Engineer: The target is a phosphate ABC transporter substrate-binding protein from Halomonadaceae: MRRMLTGGLLLLALFSFSSRGDELAVIVIANRTVQQSSLPLETLRAIFAMRQRTLPDGQAVHVFVLPDDHPVHEEFSKKILGVYPHQLRLAWDRAVFSGTGQAPNEVEDEAEMLESVASTPGSIGYIKQSSLNDQVRVLDIE

The starting nanobody, numbered sequentially, is: QVQLVESGGGLVQVGGSLRLSCVVSGSIFSTSLVGWYRQAPGKRREMVADINSNGSPIYAGSVKGRFTISRDNAKKTSYLQMNNVKPEDTGVYYCRLVNYFTYWGQGTQVTVSS

Analyst: Structures and binding effects alike are computed from a model of the interface, not measured.

Engineer: Binder Tyr100 in CDR3 rests against target Ala25, Val26, Lys79 and Ile80, while Thr102 hydrogen-bonds to target Asp140. How would binding shift with Y100K and T102S?

Analyst: It would likely weaken. The nanobody docks differently, with Lys100 at target Gln129 and Ser130, and Ser102 away from Asp140. Lysine may be unwelcome beside the target's positive Lys79.

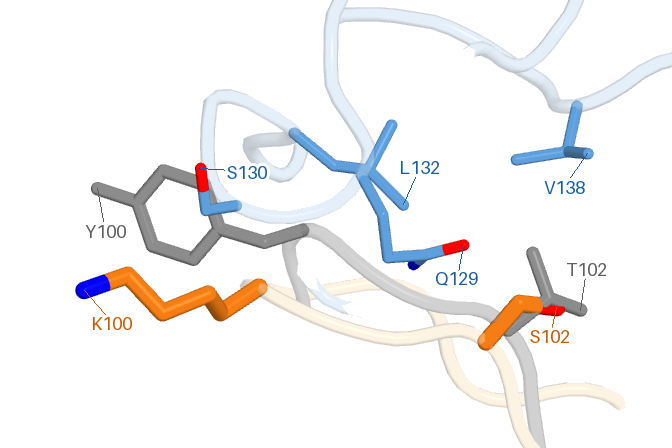
Y100K and T102S (old side chains gray, new orange) near target Gln129 and Ser130 (blue), with the old binder laid onto the new pose. Throughout, dashed lines are the polar contacts of just the one model drawn; some don't hold up in repeat predictions, and the text doesn't count them.

Engineer: Binder Asn54 in CDR2 grazes target Ser130. If N54D and Y100T were the only differences from the reference, our best design so far, would binding stay the same?

Analyst: No, it is predicted to fall sharply, and neither residue can be placed reliably. The added charge or lost aromatic packing could be responsible.

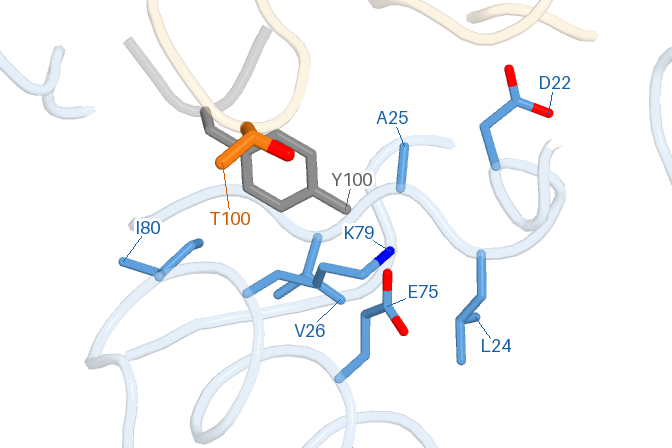
Y100T with target Ala25, Val26, Lys79 and Ile80.

Engineer: Binder Asn52 hydrogen-bonds to target Ser130, Ser53 to Gln129, and Asn99 touches Ala25. Would N52P, S53L and N99E leave binding unaffected?

Analyst: No, predicted binding drops. Pro52 and Leu53 lack hydrogen-bonding side chains, though Leu53 keeps a backbone bond to Gln129. Glu99 only skims the target, and binder Thr31 loses its backbone bond to Ala25. These lost bonds plausibly contribute.

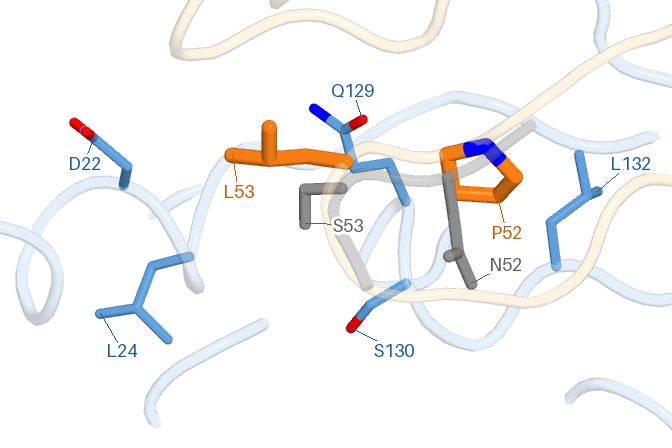
N52P and S53L with target Gln129, Ser130 and Leu132.

Engineer: In CDR1, Ser32 brushes target Gln129, and Leu33 lies against Gln129 and Leu132. Is a candidate with S32G and L33P worth pursuing?

Analyst: No, it is expected to bind far worse, with no dependable pose. Glycine adds flexibility and proline restricts the backbone, so either might distort the loop.

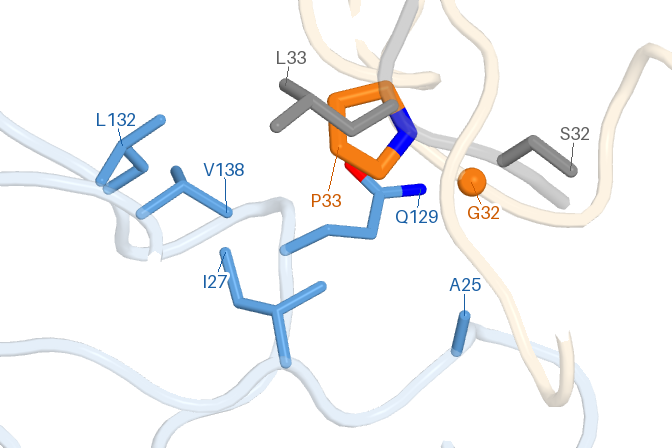
S32G and L33P on the reference pose, near target Gln129 and Leu132.

Engineer: Binder Ile58 in CDR2 covers target Leu132, Asn133 and Asp134. What happens with I58V plus S32G?

Analyst: Binding would probably weaken. The pose changes, taking Val58 to target Arg32 and Gly32 to the edge of Asp134. The contacts don't reveal which mutation drives the move.

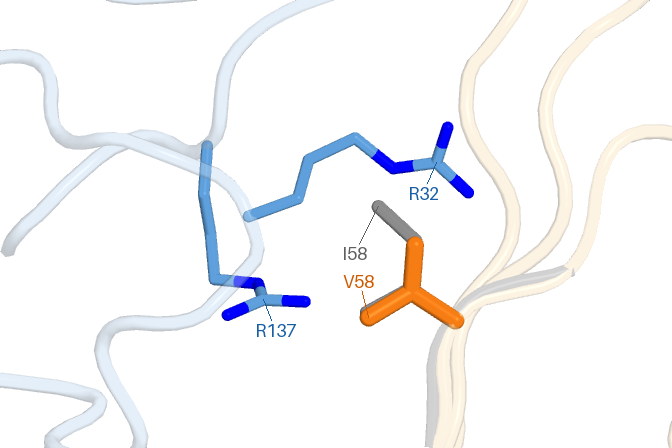
I58V near target Arg32 and Arg137, with the old binder laid onto the new pose.

Engineer: Binder Thr31 touches target Glu23 and Leu24, and its backbone bonds to Ala25 and Gln129. With T31I, plus N52R at the Ser130 contact, would binding hold steady?

Analyst: No, a large decrease is predicted. Ile31 keeps the Gln129 bond but loses Ala25 and meets target Asp22. Arg52 bonds to the backbone of Leu132 instead of Ser130. The bulkier side chains may disturb a close fit.

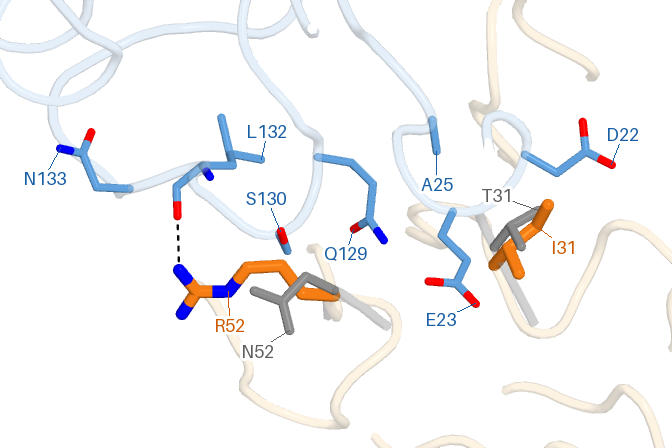
T31I and N52R with target Asp22, Ala25, Gln129, Ser130 and Leu132.

Engineer: Binder Arg96 in CDR3 forms a salt bridge with target Asp140. Is binding indifferent to R96Y, together with N99M beside target Ala25?

Analyst: No, modelled binding drops steeply and the placement becomes uncertain. Tyrosine cannot replace the positive charge facing Asp140, a likely cost, though Met99 may contribute.

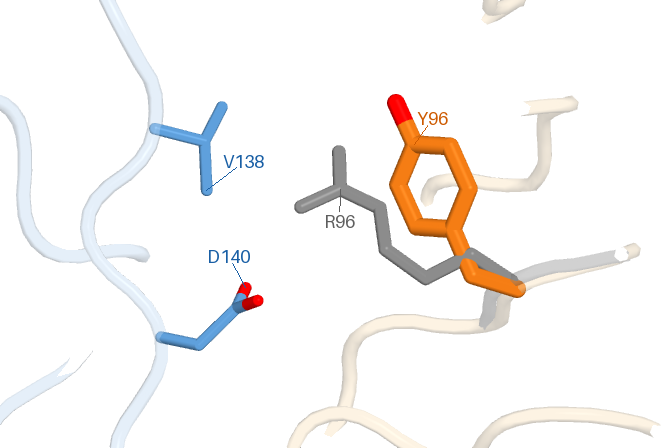
R96Y on the reference pose, near target Val138 and Asp140.

Engineer: Binder Ser32 and Ser53 both meet target Gln129, the latter through hydrogen bonds. Are S32T and S53H worth taking further?

Analyst: No, predicted binding is much poorer, without a trustworthy pose. Larger side chains may crowd Gln129.

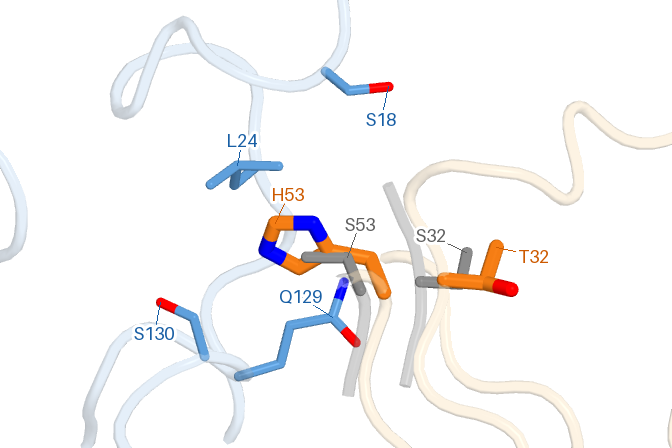
S32T and S53H with target Gln129 and Ser130.

Engineer: Binder Leu33 and Ile58 share target Leu132. How would binding respond to L33Y and I58H?

Analyst: It would probably weaken greatly, and no convincing arrangement emerges. Rings with polar groups may fit that leucine less well than the aliphatic side chains do.

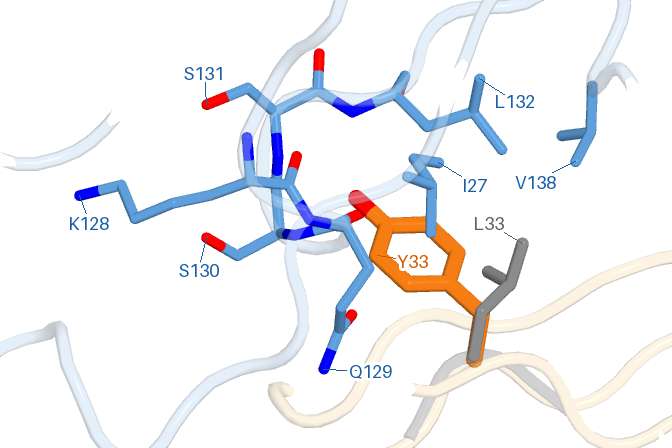
L33Y on the reference pose, near target Ile27, Gln129 and Leu132.

Engineer: Y100G removes the ring lying against target Ala25, Val26, Lys79 and Ile80, and T102S trims a partner of Asp140. Would binding stay the same?

Analyst: No, it is predicted to increase, making this the new reference. Gly100 forms a backbone-to-backbone hydrogen bond with Val26, and Ser102 keeps the Asp140 bond. The first candidate also had T102S, so glycine is favored over lysine here, perhaps because it lets the backbone approach.

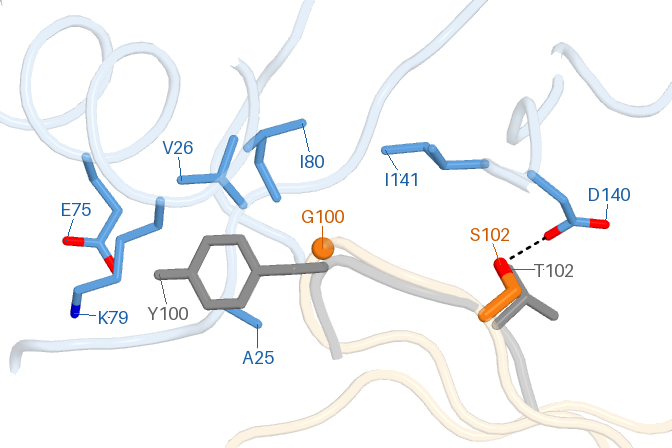
Y100G and T102S with target Val26, Lys79, Ile80 and Asp140.

Engineer: Binder Asn99 touches target Ala25, Phe101 nestles against Leu41 and Ile141, and Ser102 bonds to Asp140. Would N99D, F101Y and S102F leave binding untouched?

Analyst: No, a large drop is expected, with no reliable pose. Phe102 has no hydroxyl to offer Asp140, and Asp99 adds charge, but the three effects can't be separated.

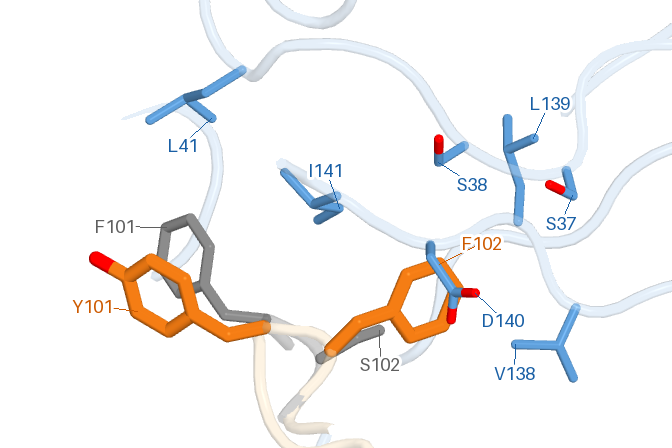
F101Y and S102F on the reference pose, near target Leu41, Asp140 and Ile141.

Engineer: L33S and I58T put small polar residues where the binder covers target Leu132. Is that candidate worth pursuing?

Analyst: No, its computed binding is far worse and its position unresolved. Losing hydrophobic cover over Leu132 is a plausible cause.

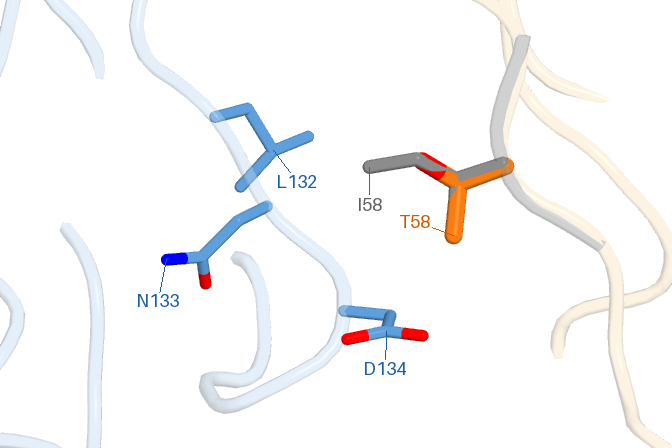
I58T on the reference pose, near target Leu132, Asn133 and Asp134.

Engineer: Binder Thr31 and Leu33 contact target Gln129, and Arg96 pairs with Asp140. Which way would T31S, L33I and R96E move binding?

Analyst: It would likely weaken severely, and the model finds no credible pose. Glu96 would face Asp140 with a like charge, though the CDR1 mutations may matter too.

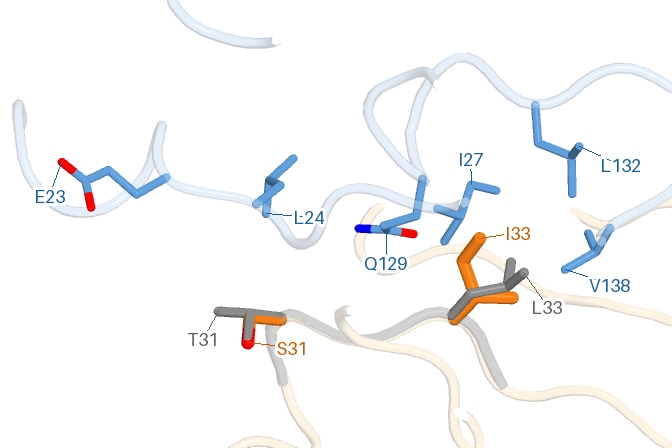
T31S and L33I on the reference pose, near target Leu24, Gln129 and Leu132.

Engineer: Binder Asn52 bonds to target Ser130, Ile58 covers Leu132 through Asp134, and Gly100 bonds to Val26. With N52S, I58F and G100K, would binding remain as it is?

Analyst: No, the prediction is a steep decrease. In a different pose, Ser52 grazes target Arg32 and Asp134, Phe58 meets Arg32 and Thr33, and the Lys100 backbone bonds to Gln129. Both Lys100 candidates dock differently, which casts suspicion on lysine without isolating it.

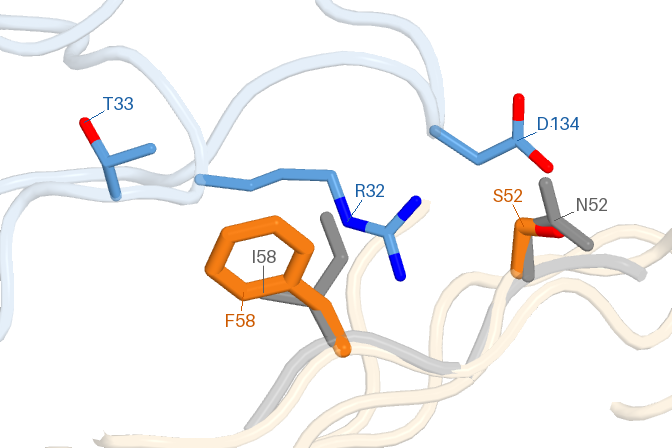
N52S and I58F near target Arg32, Thr33 and Asp134, with the old binder laid onto the new pose.

Engineer: Neither Ser30 in CDR1 nor Ser56 in CDR2 has a consistent target contact. Would S30R and S56N leave binding unaffected?

Analyst: No, predicted binding rises, and both mutations join the reference. Arg30 forms a salt bridge with target Asp22, while Asn56 still has no steady partner. The charge pair is the likelier explanation, although it isn't tested alone.

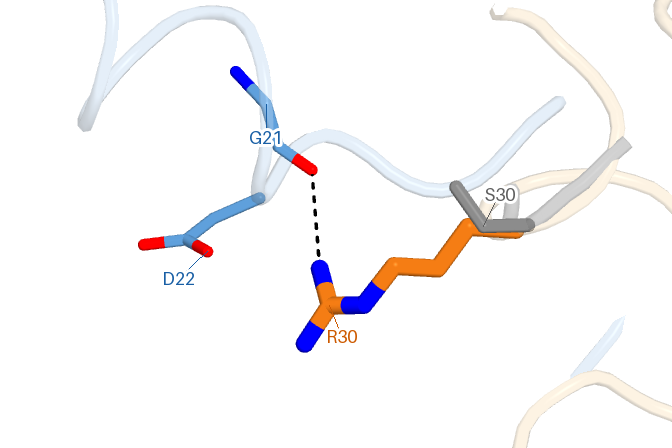
S30R with target Gly21 and Asp22.

Engineer: Binder Ile58 covers target Leu132 through Asp134, Val98 touches Ile27, and Phe101 meets Leu41 and Ile141. Is the combination of I58V, V98N and F101Y worth pursuing?

Analyst: Yes, it is predicted to bind better and becomes the reference. Val58 and Asn98 keep their predecessors' contacts, and Asn98 adds a hydrogen bond to Asp140. Tyr101 keeps its packing, reaches target Ile80 and bonds to the Lys79 backbone.

Elsewhere, binder Leu33 reaches Ile27, framework Tyr37 bonds to Asp140, and framework Lys64 forms a salt bridge with Asp134. The Asn99 contact with Ala25 and the Gly100 bond to Val26 disappear. Adding polar bonds while keeping the packing probably helps. I58V and F101Y also appear in poorer candidates, so their companions matter.

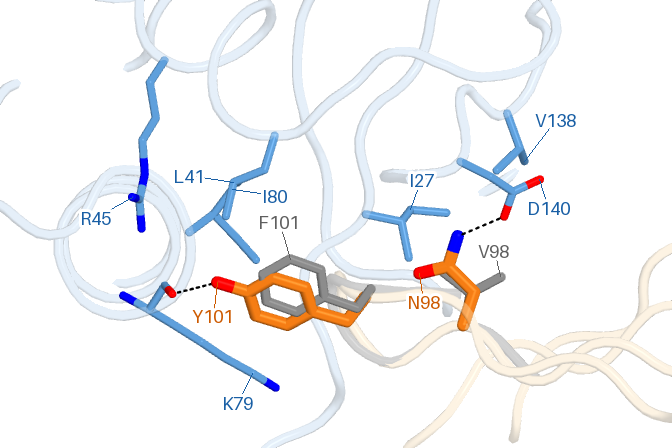
V98N and F101Y with target Ile27, Leu41, Lys79, Ile80 and Asp140.

Engineer: Which design is best overall?

Analyst: That last candidate, which has a confidently modelled interface and far better predicted binding than the start. It carries S30R, S56N, I58V, V98N, Y100G, F101Y and T102S: QVQLVESGGGLVQVGGSLRLSCVVSGSIFRTSLVGWYRQAPGKRREMVADINSNGNPVYAGSVKGRFTISRDNAKKTSYLQMNNVKPEDTGVYYCRLNNGYSYWGQGTQVTVSS

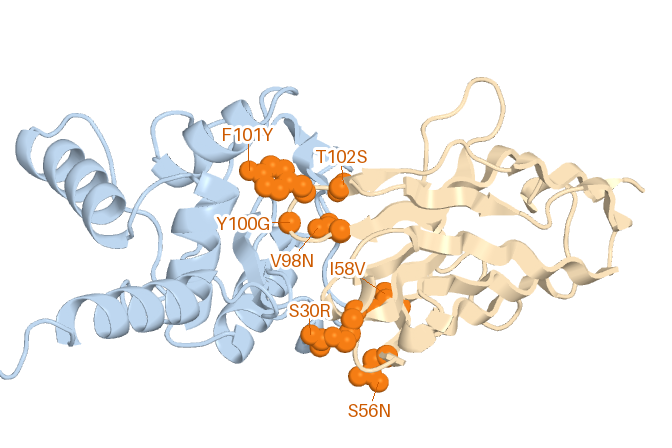
The final complex, with the target pale blue, the binder pale orange and side chains that differ from the start as orange spheres.

Engineer: What does this target want from a binder?

Analyst: The predictions favor surrounding target Asp140 with a positive Arg96 and hydrogen-bond donors at binder positions 37, 98 and 102. Target Gln129 and Ser130 suit compact polar residues, namely Thr31, Ser32, Asn52 and Ser53. Target Leu132 suits aliphatic cover from Leu33 and a valine or isoleucine at 58.

An aromatic residue at binder position 101 packs against target Leu41 and Ile141, with tyrosine also reaching Ile80 and the Lys79 backbone. Glycine is the favored choice tried at 100. Positive charges near target Asp22 and Asp134 may help, though Arg30's salt bridge isn't among the final design's main contacts.

The predictions argue against replacing Leu33 or Arg96, adding bulk around Gln129, or using lysine at 100 or phenylalanine at 102. Every candidate combines mutations, so these preferences for individual positions remain inferences.